Client: What is the starting design, and how does it sit on its target?

Consultant: It is a nanobody against a DUF86 domain-containing protein. The structures and binding effects I describe may be believable, but they are computed, not measured.

Client: Here is the target: MYSQRAMGRVEIIRKKIEFINNIVDEKGSVTEALEDEQNARAAILMHLTVIAEQFDKLLHSGELDILSNFEKEDIKGSYELRNFIAHDYEGIDFYIVEEVINERLPIIYNGAIEALK

And the nanobody, numbered sequentially along its chain: QVQLVESVGGLVQPGDSLRLSCAASGPNFDTYNMAWFRQVPGKEREFVSHINFTGKTKYADSVEGRFTISRDSAKRTVYLQMNTLAPEDTAAYYCAAARGIIGQPQRPEKYDSWGQGTLVTVSS

Here is the predicted structure of the unmutated complex.
């Protein structure tokens, strides 16, 4: 059984993925959501940043047991994307962001669900 | 790449209930969005219901309140519970699947994989 703090961080990951899904539903597609610079894009990128921060905090607090529910490559990729968002926003490749949303977020979501069981 | 097989449909009376199931084979069932469509000969496929990988559901107006979509990860199966069936519900029912996060799940071109269909007949 994981600590309450670790569970709370994973719950945030789960919730932010659900928010991204809702934004895409409203816009009609991931592509359309990311094209909306003013609203949907900004919200999606913020949620991705928060996800990355939860992974980072889990790593630095030594909560390695709960992190075994996730792929190492996804944890590393979240950190790399957050660094682009924070430090090189003009360098963000939105084709890659779309791939993360489509291919990786569902897998990360299922890892979060397993961890929270 | 996921293969979908619908249960046998049936002939029922108006007001009856029927549950369809769709067994999925292949990896990563829990990451798929699942949907049901139906088709009457000579008409375009009609959206019936959708359940995404987070469990959020959507229904066509014509079936909302009467039909319920659900999924069972352990059995790799999606279900369509059809209550209060009417002759207008007579159609071939198709299970469909799509990867990723999709918007506008009522559009059939969003789905990559389709079952062979199963006939549901509600007598008039």
């Amino acid at each position: 059984m994981y600590s309450q703090r670790a569970m709370g961080r994973v719950e945030i990951i789960r919730k932010k993925i659900e928010f991204i899904n809702n934004i895409v539903d409203e816009k009609g597609s991931v592509t359309e959501a990311l094209e909306d610079e003013q609203n949907a894009r900004a919200a999606i990128l913020m949620h991705l940043t928060v996800i990355a921060e939860q992974f980072d905090k889990l790593l630095h607090s030594g909560e390695l047991d709960i992190l075994s529910n996730f792929e190492k490559e996804d944890i590393k990729g979240s950190y790399e994307l957050r660094n682009f968002i924070a430090h090189d926003y003009e360098g963000i490749d939105f084709y890659i962001v779309e791939e993360v949303i489509n291919e990786r977020l569902p897998i990360i979501y299922n890892g979060a669900i397993e961890a929270l069981k | 790449q996921v293969q979908l097989v619908e249960s046998v449909g049936g002939l029922v009376q108006p007001g009856d209930s029927l549950r369809l199931s769709c067994a999925a084979s292949g990896p990563n069932f829990d990451t798929y969005n699942m949907a049901w469509f139906r088709q009457v000969p000579g008409k375009e496929r009609e959206f019936v219901s959708h359940i995404n990988f987070t469990g959020k559901t959507k229904y066509a107006d014509s079936v909302e309140g009467r039909f319920t979509i659900s999924r069972d990860s352990a059995k790799r199966t999606v279900y369509l519970q059809m209550n209060t069936l009417a002759p207008e519900d007579t159609a071939a029912y198709y299970c469909a699947a799509a990867r990723g996060i999709i918007g506008q799940p009522q559009r059939p071109e969003k789905y990559d994989s389709w079952g062979q269909g199963t006939l549901v007949t509600v007598s008039s």

Consultant: It sits on a mostly helical surface. From CDR3, binder Ile101 packs against target Asn21, Val24, Val30, Ile101 and Leu105, while binder Arg99 forms a salt bridge with target Glu103. From CDR2, Phe53 rests on target Ile17, Pro106 and Tyr109. CDR1 reaches target Pro106, Ile107 and Asn110.

Client: What happens if the binder takes K56W and G103N?

Consultant: The modelled interface deteriorates sharply, leaving no reliable pose. Lys56 in CDR2 hydrogen-bonds to target Asn22, and Gly103 in CDR3 skims target Val24, Asp25, Gly28 and Ser29. Either larger replacement might crowd its site.

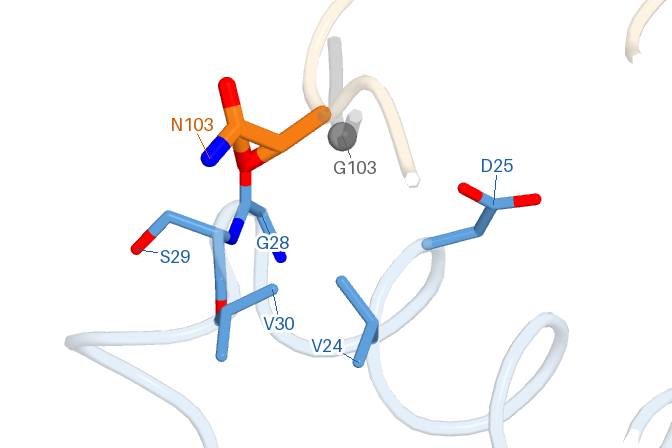
G103N beside target Val24, Asp25, Gly28 and Ser29, with the old side chain gray, the new one orange and target residues blue. In every panel, a dashed line is a polar contact in that particular model; the text counts only contacts that most of the models share.

Client: And D30E, F53Y, T54F and I102Y?

Consultant: This mutant's modelled interface also deteriorates greatly, with no dependable placement. Binder Phe53 and Thr54 both pack against target Tyr109, so added bulk may not fit, though the changes in CDR1 and CDR3 could equally be responsible.

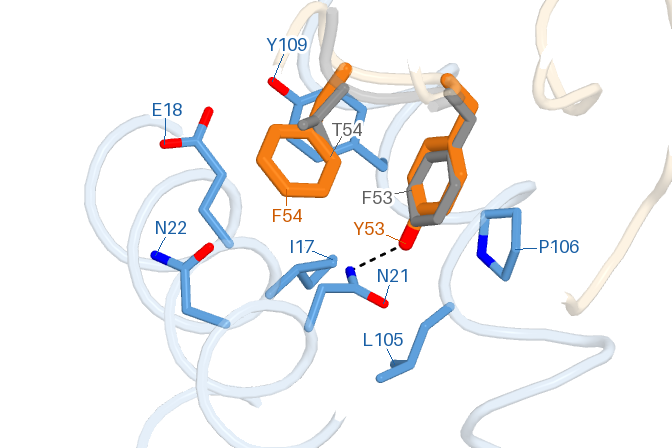
F53Y and T54F with target Ile17, Asn21, Pro106 and Tyr109.

Client: What about R99A alone?

Consultant: The modelled interface deteriorates. The salt bridge to target Glu103 disappears, and Ala99 makes no consistent contact, presumably because it is too short to reach this patch.

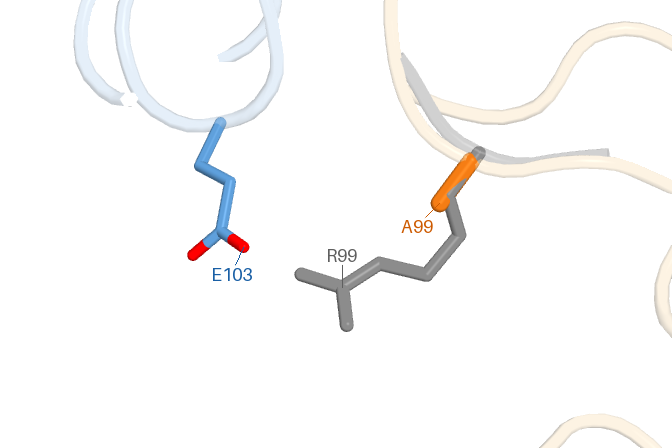
R99A with target Glu103.

Client: And F53A?

Consultant: Here the modelled interface deteriorates severely, and the pose becomes uncertain. A methyl group probably cannot replace the broad nonpolar face that Phe53 offers target Ile17, Pro106 and Tyr109.

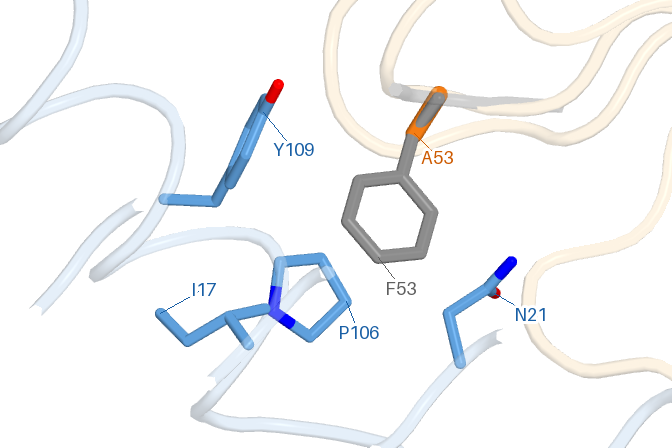
F53A overlaid on the earlier pose, with target Ile17, Pro106 and Tyr109.

Client: How do D30N, N52H, R99N and K110S fare?

Consultant: They bring a large deterioration in the modelled interface, with no convincing pose. Binder Arg99 can no longer supply its salt bridge, and shortening Lys110 endangers a hydrogen bond to the backbone of target Gly28. No single mutation can be blamed.

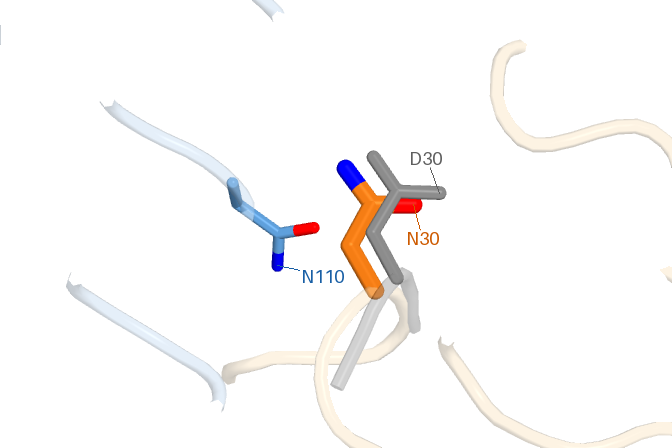
D30N with target Asn110.

Client: What about D30G, K56R, R99F and I101F?

Consultant: The modelled interface improves, making this mutant the running best. Phe99 trades the salt bridge for packing against target Glu103, Pro106 and Ile107, suggesting that nonpolar surface can serve instead of charge. Phe101 adds target Ile20 and Pro106 but loses a backbone hydrogen bond to target Asn102. Arg56 keeps the bond to target Asn22 and also packs against it. Gly30 gives up a backbone bond to target Asn110, which binder Thr31 now contacts. The gain belongs to the set.

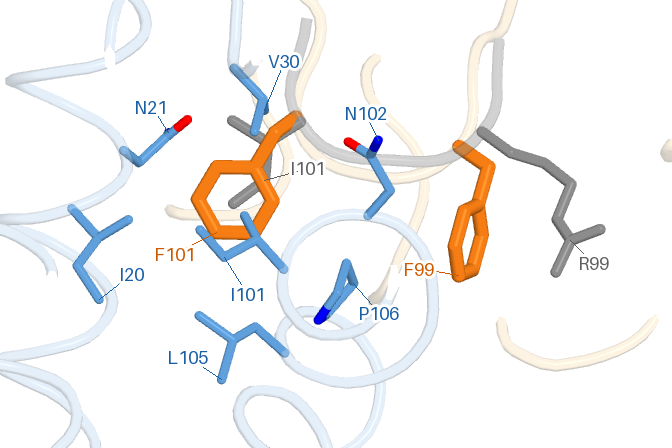
I101F and R99F with target Ile20, Asn21, Val30, Leu105 and Pro106.

Client: From there, what do R56P, I102F, G103D and Q104L do?

Consultant: The modelled interface deteriorates heavily and has no settled pose. Proline cannot donate Arg56's hydrogen bond, and binder Asp103 could bring negative charge near target Asp25. The other mutations alter the CDR3 stretch beside target Gly28, so the cause is unresolved.

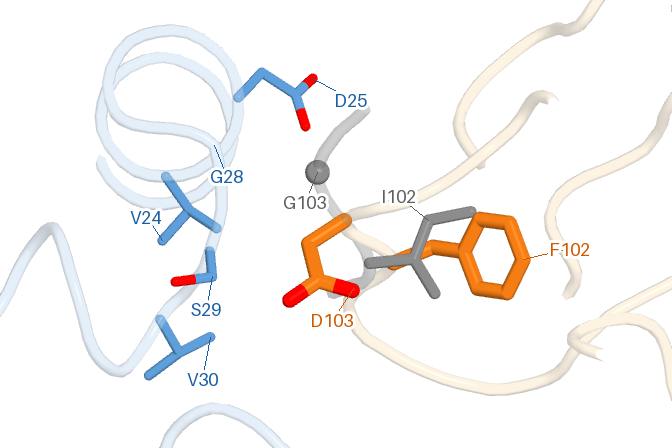
G103D and I102F with target Val24, Asp25, Gly28 and Ser29.

Client: And F53D by itself?

Consultant: A steep deterioration of the modelled interface follows, without a trustworthy pose. In the running best, Phe53 packs against target Asn21, Pro106 and Tyr109. A short, charged side chain probably covers them poorly and is costly to bury.

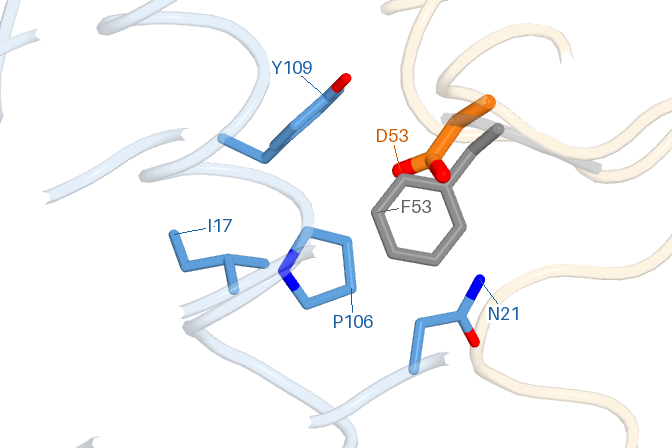
F53D overlaid on the earlier pose, with target Asn21, Pro106 and Tyr109.

Client: How about F53L with R56L?

Consultant: The modelled interface deteriorates drastically, and docking becomes unreliable. Leu53 stays hydrophobic but lacks the flat ring, while Leu56's side chain cannot hydrogen-bond to target Asn22. Either loss might explain it.

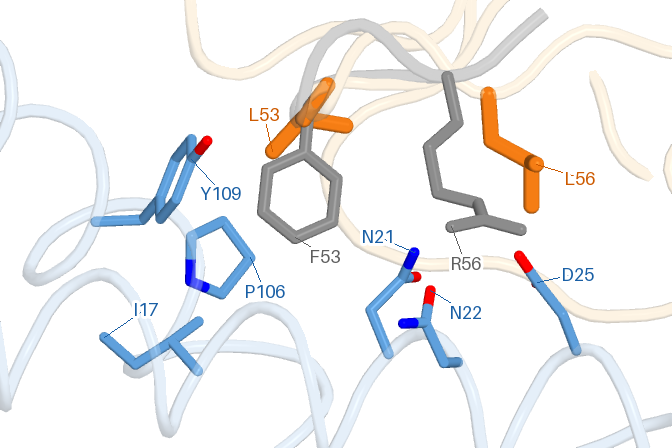
F53L and R56L with target Asn21, Asn22, Pro106 and Tyr109.

Client: What of G30R, T54N, F99W and F101W?

Consultant: Together they make the modelled interface deteriorate sharply, leaving no credible pose. Both binder phenylalanines already pack against the target helices, so tryptophans may be too large. Thr54's packing against target Glu18, Asn21 and Tyr109 is also at risk.

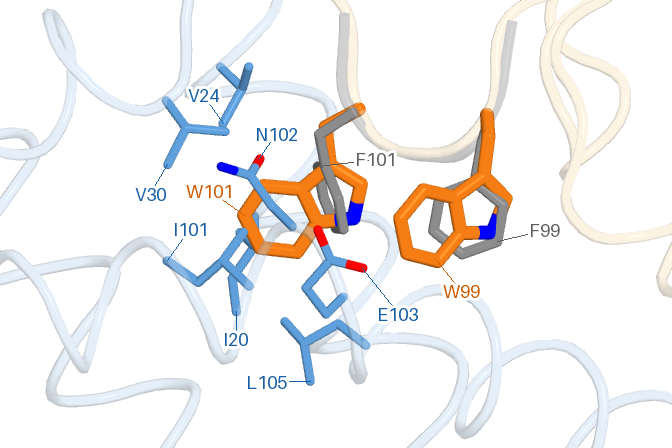
F101W and F99W overlaid on the earlier pose, with target Val24, Val30, Glu103 and Leu105.

Client: And G30S, F53N, R56L and F101L?

Consultant: Again the modelled interface deteriorates greatly, with the placement uncertain. This mutant removes both Phe53's ring and Arg56's hydrogen-bonding group, so it says little about leucine at binder position 101.

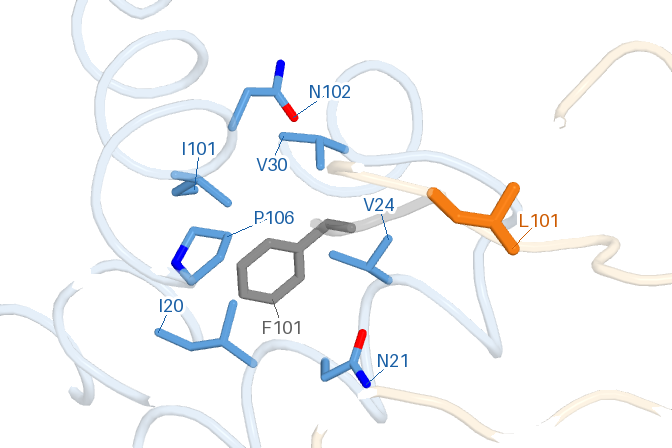
F101L overlaid on the earlier pose, with target Ile20, Val24, Val30 and Pro106.

Client: What happens with R56V and G100Y?

Consultant: The deterioration in the modelled interface is large, and no clear pose emerges. Valine cannot reproduce the bond to target Asn22. Binder Gly100 grazes target Pro106, where tyrosine may lack room.

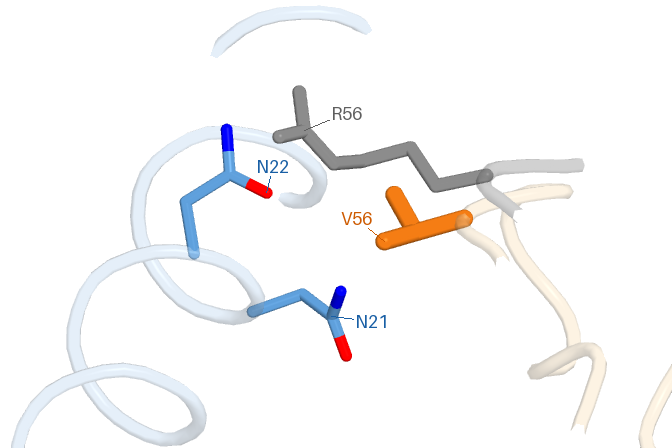
R56V with target Asn21 and Asn22.

Client: And T57I with Q104N?

Consultant: With this pair the modelled interface improves, and both mutations enter the running best. The contacts don't explain why: binder position 57 has no consistent target contact before or after, and Asn104 packs against target Gly28 as glutamine does.

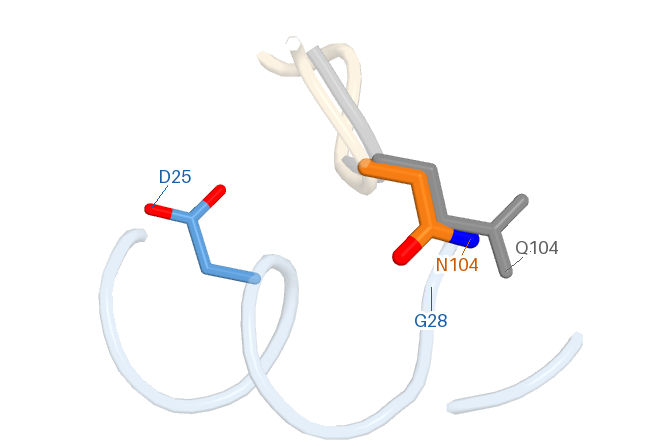
Q104N with target Asp25 and Gly28.

Client: What do N52S, F101I and N104Q do?

Consultant: They improve the modelled interface and carry forward. The restored Gln104 makes a backbone hydrogen bond to target Asp25. The restored Ile101 touches fewer residues than phenylalanine but retains target Asn21, Val24, Ile101 and Leu105, while Ser52 only brushes target Asn21. More contacts need not mean a better fit, though no mutation is isolated here.

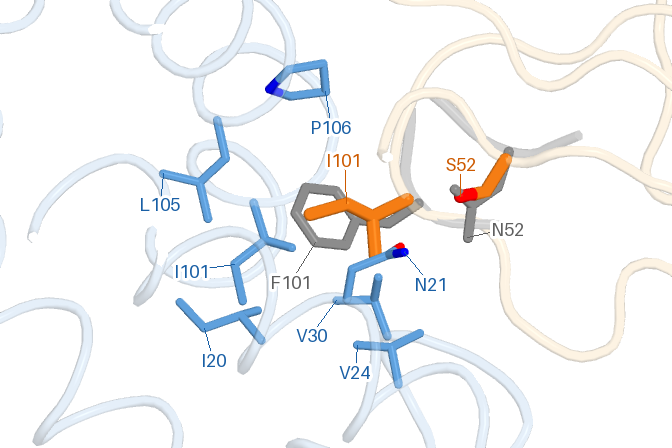
F101I and N52S with target Asn21, Val24, Ile101 and Leu105.

Client: How about G30D, S52D, R56K and I102P?

Consultant: The modelled interface deteriorates severely. Binder Asp30 sits near target Glu114, a likely repulsion. Asp52 gains a hydrogen bond to target Asn21, and Lys56 keeps arginine's bond to target Asn22 and the salt bridge it by now has with target Asp25, but loses its packing. CDR3 gains some contacts yet loses its hydrogen bonds to target Asp25 and Gly28, perhaps because proline reshapes the loop.

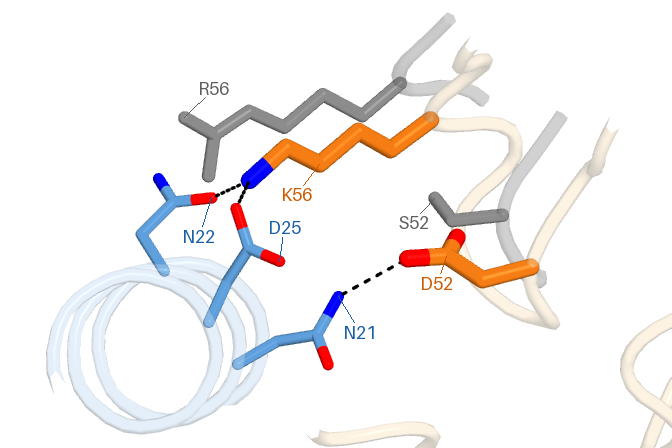
R56K and S52D with target Asn21, Asn22 and Asp25.

Client: And S52Q alone?

Consultant: The modelled interface improves, giving a new running best. Where serine just skims target Asn21, Gln52 hydrogen-bonds to both target Asn21 and Asp25. Its longer reach and neutral amide, able to donate and accept hydrogen bonds, probably account for the gain.

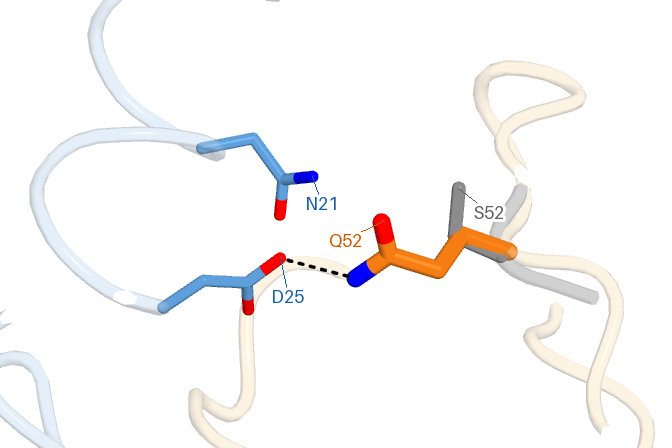
S52Q with target Asn21 and Asp25.

Client: Which design is best overall?

Consultant: That mutant, which carries D30G, N52Q, K56R, T57I and R99F relative to the start. Its modelled interface is greatly improved and confidently predicted.

Its sequence is: QVQLVESVGGLVQPGDSLRLSCAASGPNFGTYNMAWFRQVPGKEREFVSHIQFTGRIKYADSVEGRFTISRDSAKRTVYLQMNTLAPEDTAAYYCAAAFGIIGQPQRPEKYDSWGQGTLVTVSS

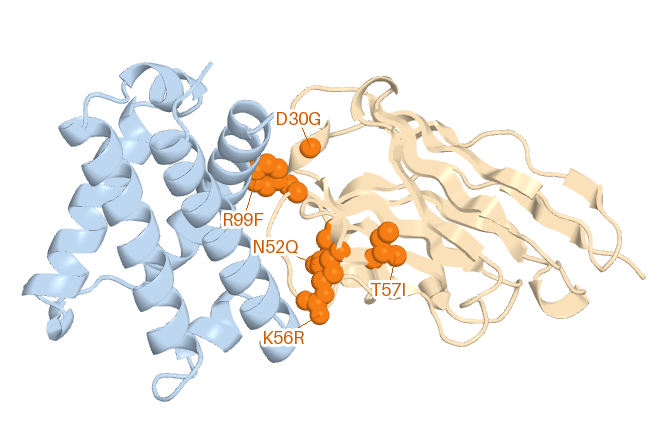
The final complex, with the target pale blue, the binder pale orange and side chains differing from the start as orange spheres.

Client: So what does this target want from a binder?

Consultant: The predictions favor nonpolar packing bordered by polar contacts. Binder Phe53 covers target Pro106 and Tyr109, and every mutant replacing it fares far worse. Position 99 needs reach, with phenylalanine against target Glu103, Pro106 and Ile107 in the best design. Position 101 suits isoleucine or phenylalanine against target Val24 and Leu105, and binder Thr31 and Thr54 add flanking contacts.

Target Asn21, Asn22 and Asp25 favor long hydrogen-bonding partners, namely binder Gln52 and Arg56, while binder Gln104 and Lys110 hold the edge at target Asp25 and Gly28.

The predictions argue against small or charged residues at binder position 53 and alanine at 99. More tentatively, since these appear only in combinations, avoid nonpolar residues at 56, tryptophan at 99 or 101, larger replacements for Gly100 and Gly103, and an acidic residue at 30 facing target Glu114.